The target is SsrA-binding protein from Hydrogenovibrio crunogenus.

Target sequence: MAKKKKQNNPNSIAQNKKARFDYFIEETFEAGLALEGWEVKSLRQGKVQINESYILLKNNEAWLFGALITPLITASTHSNHDPLRLRKLLMHRREIDRLMGLVDQKGFTVVPLGLHWSKGKVKISIGLAKGKKLHDKRATQKERDWNRDKQRIMKYHA

Starting minibinder sequence: SEKELERLVRTFLKKLRSALKAEVKKIEFEPGKFIVEMETKEGKEKVTAKYERDEILFLKIDQ

Modelled complex:
């Protein structure tokens, strides 16, 4: 009788499964999002991808960066429907300050985990996370790899 | 991993240009992070991207 349920949460809009696979999630936060009407309509149809998105700190605010919300074909042609625009997280300053402090510690990061509906509003779940992968802390080897990468990348962008 | 870092940075810059309408001016590399200097509608801005291996862990913008 006990079967593992698939994700059947009707309030779920999108999940960042890669993040939960790659990281230990130490703590989860919920925040609102400042969205435009066309974005809300797109989210009702599931026209969103968050698996390549990030949390960006700018002007002492938190933003959802790189999330793709695709306009519906019925969206007004009079509006600019930028699918990749920054979306402000609605968080208290105390929460933002705490996240900024924790990220400065080694190994901590903040990742988008998912989008869902709550009382008719779109909410984002974000996670304070640590990587699961073993990594080398030796600065000398890291520094040499960085110098090679820098030179190669600058060549491509010159 | 070198090709993966290059791919990570290239993909990130594409998204950055699109989302911020930014003109990238300079990229500085430090161990475990890179800093993108850019011009946006709000003026000169810098994005600090911390990364580990082939993933960006954290982003911060300063002026």
């Amino acid at each position: 009788m006990a079967k593992k349920k698939k994700q059947n949460n009707p309030n779920s809009i999108a999940q960042n499964k890669k993040a939960r696979f790659d990281y230990f999630i130490e703590e989860t936060f919920e925040a609102g999002l400042a969205l435009e009407g066309w974005e809300v309509k797109s989210l009702r149809q599931g026209k969103v991808q968050i698996n390549e998105s990030y949390i960006l700190l700018k002007n002492n605010e938190a933003w959802l960066f790189g999330a793709l919300i695709t306009p519906l074909i019925t969206a007004s042609t009079h509006s600019n429907h930028d699918p990749l625009r920054l979306r402000k997280l609605l968080m208290h300053r105390r929460e933002i300050d705490r996240l900024m402090g924790l990220v400065d510690q080694k190994g901590f990061t903040v990742v988008p985990l998912g989008l869902h509906w709550s009382k008719g509003k779109v909410k984002i779940s974000i996670g304070l996370a640590k990587g699961k992968k073993l990594h080398d802390k030796r600065a000398t080897q890291k520094e040499r790899d960085w110098n090679r990468d820098k030179q190669r990348i600058m060549k491509y962008h010159a | 991993s070198e090709k993966e870092l290059e791919r990570l940075v290239r993909t990130f810059l594409k998204k950055l240009r699109s989302a911020l309408k930014a003109e990238v001016k300079k990229i500085e590399f430090e161990p475990g992070k890179f800093i993108v200097e850019m011009e946006t509608k709000e003026g000169k801005e810098k994005v600090t991207a911390k990364y580990e291996r082939d993933e960006i862990l954290f982003l911060k913008i300063d002026q």

All structures and changes in binding described here come from computation, not from experiment.

## Step 1: E2->K

In the binder's helix, E2 forms a salt bridge with target R148 but lies near the like charge of target D149. Reversing its charge gives a comparable predicted binder, so the starting design remains the current lead. K2 makes no lasting contact, and losing an attraction and a repulsion together may cancel out.

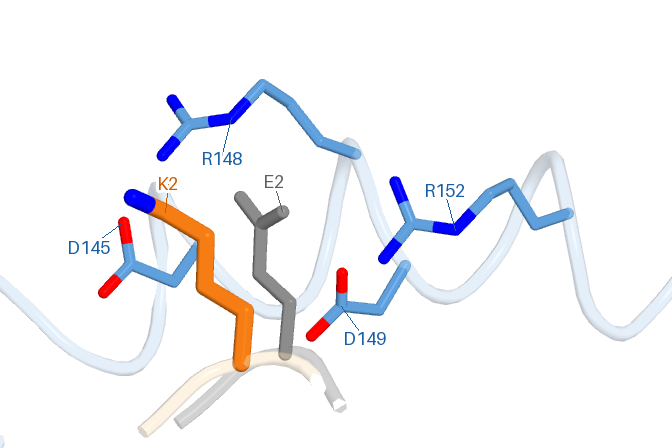
E2->K, with the old side chain gray, the new one orange, and target D145, R148, D149 and R152 blue. Each close-up shows one of several predicted models, with close polar atoms joined by dashes; the text counts only contacts that most of the models share.

## Step 2: L5->Y + L57->T + L59->W

Binder L5 has no stable partner, binder L57 meets target Y23 and T109, and L59 rests against target Y54, L56 and F65. The variant is a poorer predicted binder and is dropped. It cannot be placed reliably on the target, so contacts offer no explanation.

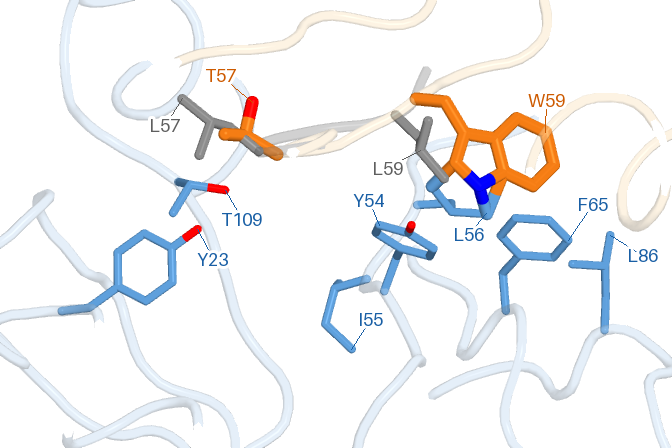
L59->W and L57->T near target Y23, Y54, L56, F65 and T109.

## Step 3: S18->V

Late in the binder's helix, S18 grazes target D82. As a predicted binder the variant is neither better nor poorer, and serine stays. Valine reaches target L84, but this small nonpolar contact apparently adds little.

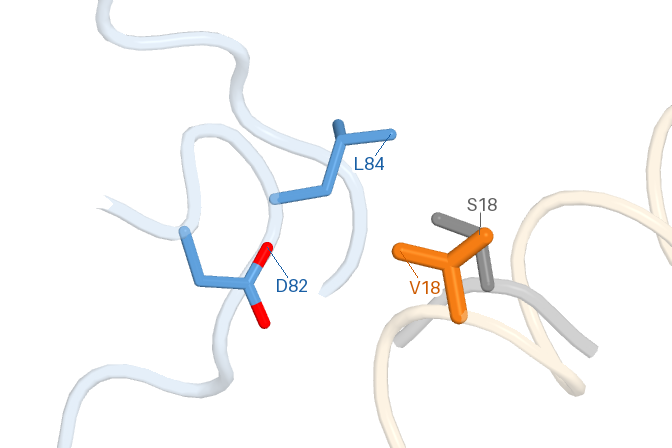
S18->V beside target D82 and L84.

## Step 4: E55->L

E55, on the binder's fourth strand, pairs with target K18 while sitting close to the acidic target D22. Leucine makes a better predicted binder, which becomes the current lead. L55 lies against target D22 and Y23. Removing the repulsion and adding nonpolar contact probably outweigh the lost salt bridge.

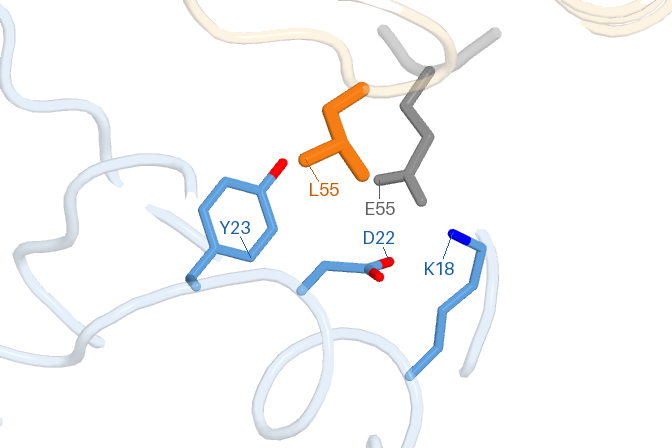
E55->L with target K18, D22 and Y23.

## Step 5: L8->W

The binder's helical L8 has no consistent contact with the target. With tryptophan the design is a similar predicted binder, and the mutation is not kept. W8 only brushes target Y54, while contacts with target W146 and L86 disappear elsewhere. The extra bulk seems to find no pocket.

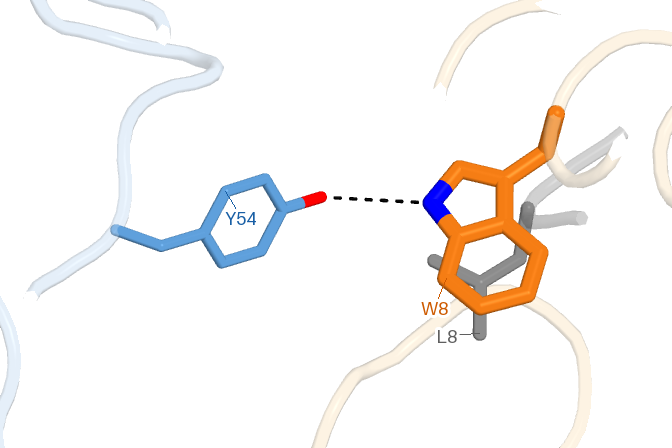
L8->W next to target Y54.

## Step 6: L59->P

In a binder loop, L59 touches target Y54, L56 and F65, and its backbone hydrogen-bonds to that of target L57. The proline variant is a far better predicted binder and takes over as the current lead.

P59 keeps all of these but the F65 contact. Elsewhere, binder K15 gains target G66 and loses its salt bridge to target E52. Proline restricts backbone rotation, so it may hold the loop in a shape suited to pairing with the target strand.

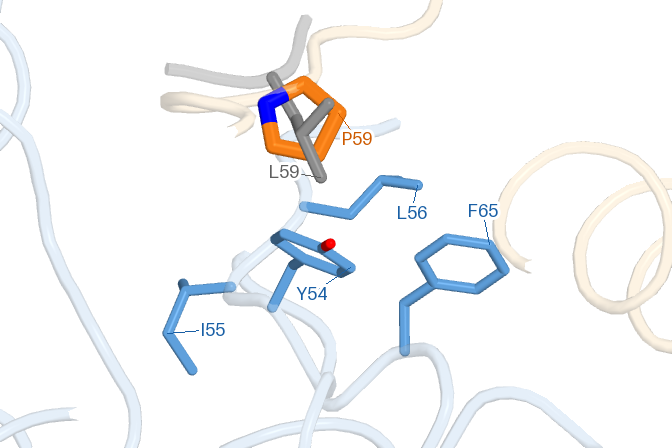
L59->P against target Y54, I55, L56 and F65.

## Step 7: F12->H

From the binder's helix, F12 nestles against the rings of target Y54 and F65. Histidine yields a far poorer predicted binder and is rejected. No dependable binding arrangement emerges. This aromatic patch probably needs a hydrophobic partner, and histidine is smaller and more polar.

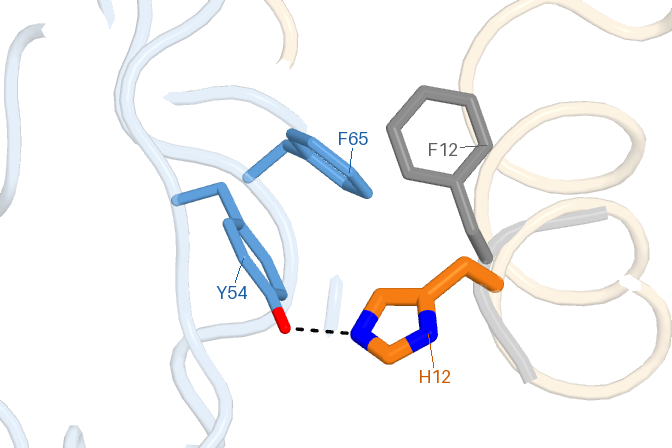
F12->H with target Y54 and F65.

## Step 8: K15->G + S18->L + R53->D

Binder K15 hydrogen-bonds to the backbone of target E52 and G66 and lies along F65 and L84. Binder S18 also meets L84, and binder R53 touches target K133. This combination is a much poorer predicted binder and is discarded.

G15 and D53 make only glancing contacts, while L18 still meets target L84. Losing lysine's interactions and putting flexible glycine in a helix are plausible causes, though no mutation is isolated.

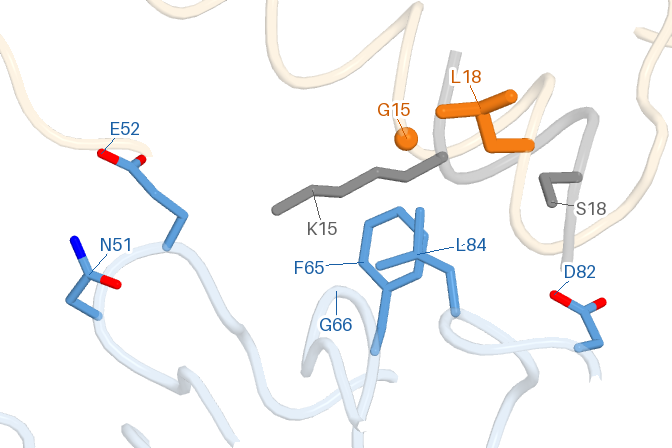
K15->G and S18->L near target E52, F65, G66 and L84.

## Step 9: E39->N + K50->R + F58->Q

The binder's strand residues E39 and K50 have no regular target partners. Its loop residue F58 sits among target L57, M100, V103 and V110. Together the mutations give a better predicted binder, and all three enter the current lead.

N39 stays unengaged, while R50 hydrogen-bonds to the backbone of target G107. Q58 still touches target L57 and V103, and bonds to target T109 and the backbone of I55 and V110. The added hydrogen bonds may help, but this step cannot apportion the credit.

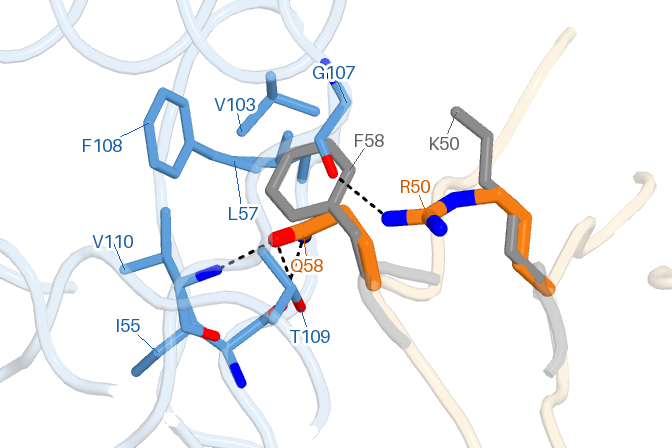
F58->Q and K50->R with target I55, L57, V103, G107, T109 and V110.

## Step 10: Q58->M

Methionine replaces binder Q58, removing the amide that bonds to target I55, T109 and V110. The result is an equivalent predicted binder, so glutamine is retained. M58 lies against those same residues and keeps the backbone bond to T109, suggesting that nonpolar contact can substitute for the amide's bonds.

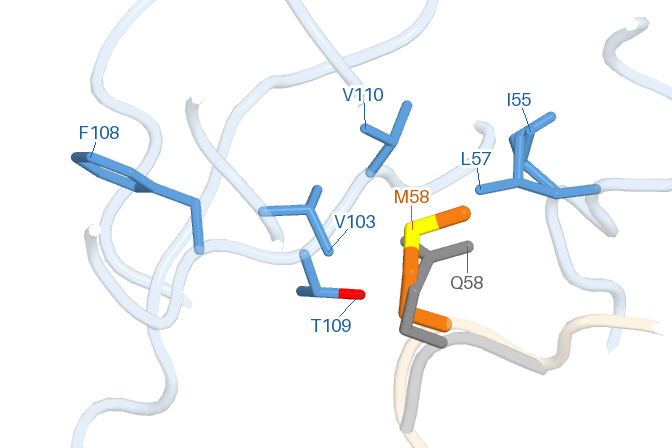
Q58->M among target I55, L57, V103, T109 and V110.

## Step 11: Q58->F

Binder Q58, with its bonds to target I55, T109 and V110, now reverts to phenylalanine. This is about as good a predicted binder as the current lead, which stands. F58 regains its contacts with target M100 and V110. The gain in step 9 therefore probably owes more to the other mutations, with R50 the likelier source because it reaches the target.

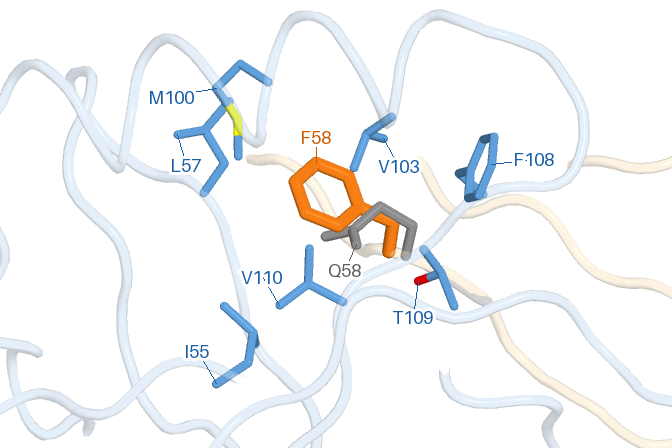
Q58->F among target L57, M100, V103 and V110.

## Step 12: L55->Y + L57->T + Q58->Y

Binder L55 touches target D22, binder L57 covers target Y23 and T109, and Q58 bonds to the target backbone. The triple variant is a poorer predicted binder and is set aside.

Y55 shifts to target Y23, T57 keeps leucine's partners, and Y58 exchanges glutamine's hydrogen bonds for one to target D104. Binder I56 loses its backbone bond to Y23. The strand may sit less snugly, but no single mutation can be blamed.

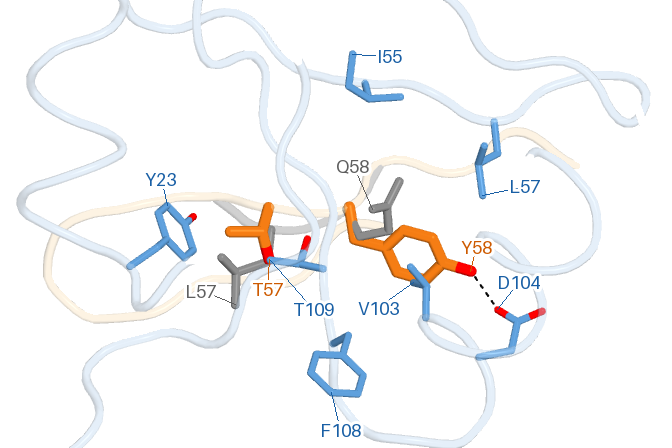
Q58->Y and L57->T near target Y23, L57, V103, D104 and T109.

## Step 13: L5->A + R53->P + I61->Q

In the current lead, L5 touches target W146, R53 meets target K142, and I61 lies against target L56 and K58 while pairing with the backbone between them. A far poorer predicted binder results, and nothing is kept. Its placement is uncertain. Lost hydrophobic contact or a loop distorted by proline could be responsible.

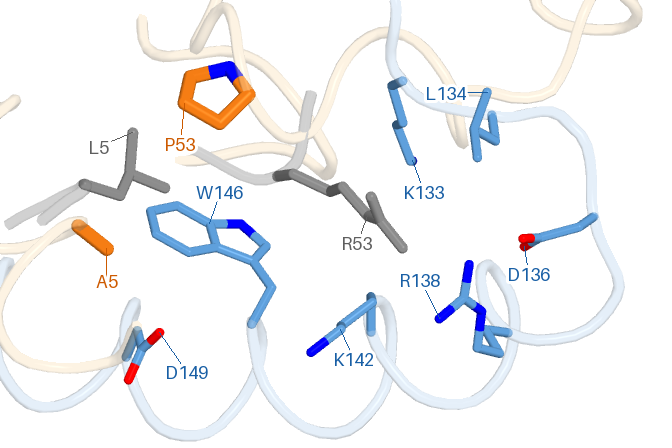
R53->P and L5->A, overlaid on the earlier design's pose, with target R138, K142 and W146.

## Step 14: E2->D

Binder E2 now forms a salt bridge with target R152. Shortening it leaves a similar predicted binder, and the current lead is unchanged. D2 pairs with target R148 and R152 but also approaches target D149, whose repulsion may offset the extra attraction.

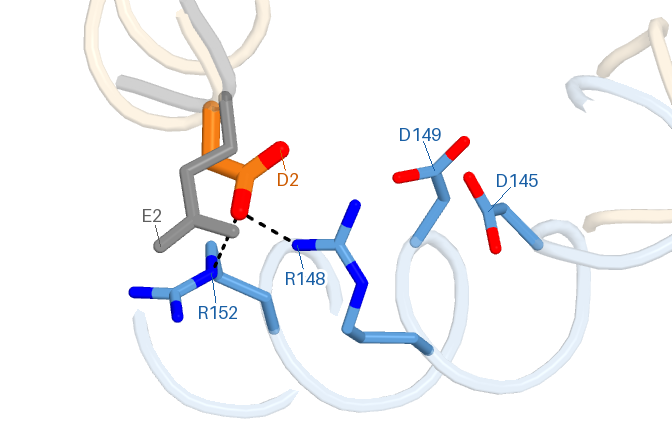
E2->D beside target R148, D149 and R152.

## Step 15: R10->Q + A19->F + E52->Q

On the binder's helix, R10 touches target Y156 and A19 fits against target F65 and L86. Binder E52, on the third strand, skims target G131. The variant is rejected as a far poorer predicted binder.

Q10 makes only faint contact, Q52 bonds to the backbone of target K132, and F19 spreads over target F65, G66, A67 and L84. Binder R7 and L8 lose target E52. The large ring may displace the helix, although its effect is not tested alone.

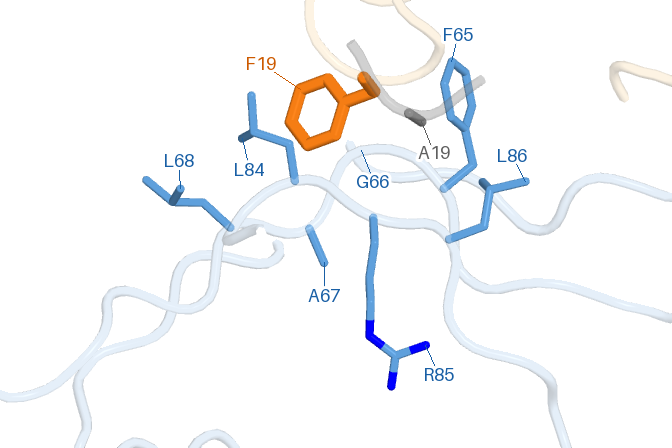
A19->F with target F65, G66, A67, L84 and L86.

## Step 16: E6->W

The binder's helical E6 forms a salt bridge with target R152 and touches target I153. Tryptophan makes neither a better nor a poorer predicted binder, so E6 stays. W6 lies across target R152, I153 and Y156. That broader surface may just balance the loss of the salt bridge and of contacts elsewhere with target M154 and H157.

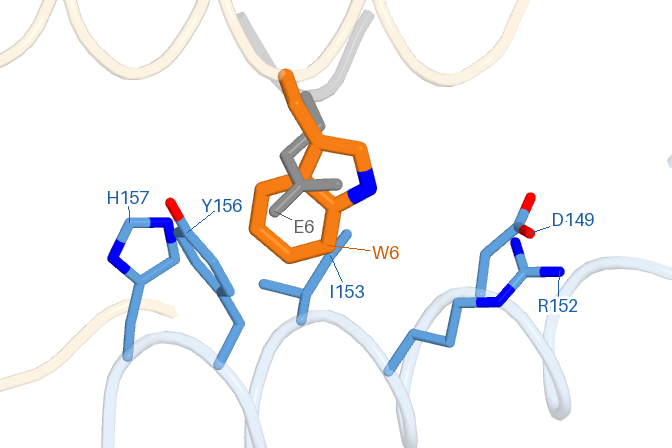
E6->W against target R152, I153 and Y156.

## Step 17: I27->A + Q58->F + P59->K

Binder I27 touches target H157, Q58 bonds to target I55, T109 and V110, and P59 rests on target Y54 and L56. Changing all three produces a much poorer predicted binder, which is dropped. Its position on the target is unresolved. Since Q58->F alone is neutral, suspicion falls on losing the rigid proline, trimming I27, or both.

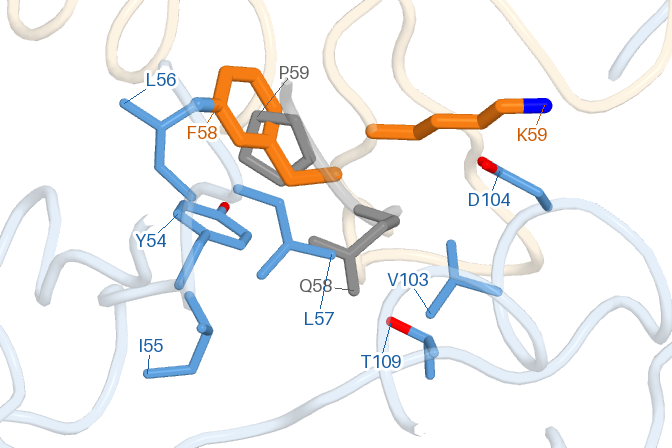
Q58->F and P59->K near target Y54, L56, L57 and V103.

## Step 18: L57->E

Binder L57, on the fourth strand, lies against target Y23 and T109. With glutamate the design is a poorer predicted binder, and leucine remains. E57 gains a hydrogen bond to Y23 but leaves T109, and binder I56 loses its backbone bond to Y23. One new polar bond probably cannot repay the cost of placing a charge on this surface.

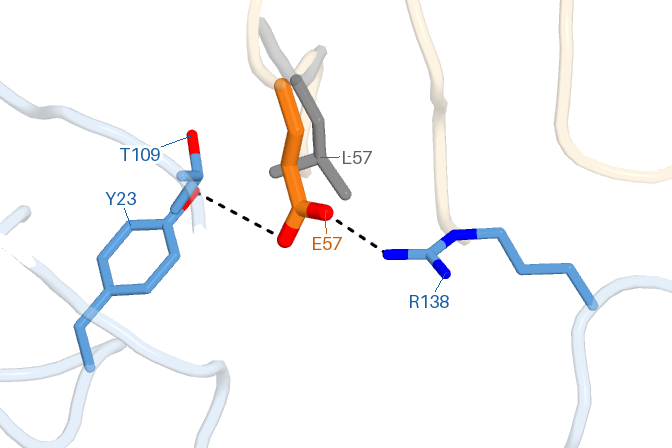
L57->E with target Y23, T109 and R138.

## Step 19: E6->F + R50->L + L57->H

Binder E6 pairs with target R152, R50 bonds to the backbone of target G107, and binder L57 contacts target Y23 and T109. This variant is a poorer predicted binder and is not adopted.

F6 rests on target R152 and I153, L50 disengages, and H57 scarcely reaches leucine's partners. Because position 6 tolerates tryptophan, the losses at 50 and 57 are the likelier causes.

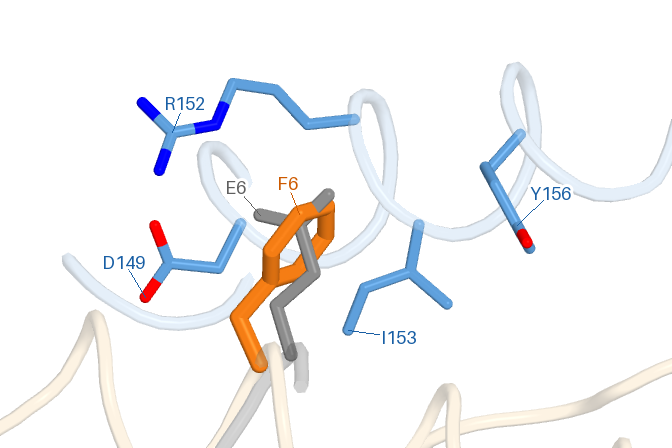
E6->F beside target D149, R152, I153 and Y156.

## The best design

The best design is the lead from step 9, which carries E39->N + K50->R + E55->L + F58->Q + L59->P. It is a far better predicted binder than the starting design, and its interface is modelled with confidence.

Final sequence: SEKELERLVRTFLKKLRSALKAEVKKIEFEPGKFIVEMNTKEGKEKVTARYERDLILQPKIDQ

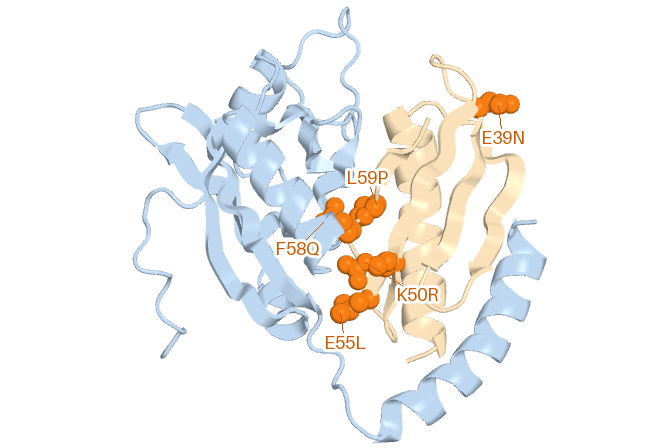
The final complex, with the target pale blue, the binder pale orange and the side chains that differ from the start as orange spheres.

## What this target wants

The predictions favor a binder that pairs its backbone with the target strand around L57 and covers the neighboring Y54, L56 and F65 with nonpolar side chains. On the binder, proline at 59 gives the largest single predicted gain, and phenylalanine at 12 is strongly preferred to histidine. Leucine is favored over glutamate at binder positions 55 and 57, beside target D22 and Y23.

Combined mutations suggest, less firmly, keeping binder K15 and R50 for their hydrogen bonds to the target backbone, a small residue at 19, and hydrophobic residues at 5, 27 and 61. Binder position 58 accepts glutamine, methionine or phenylalanine, and the single mutations at 2, 6, 8 and 18 make little difference.

The predictions disfavor a polar ring at binder position 12, acidic residues at 55 and 57 and, more tentatively, glycine or extra bulk where the helix meets target F65. They give little reason to enlarge a side chain merely to add contacts at the edge of the interface.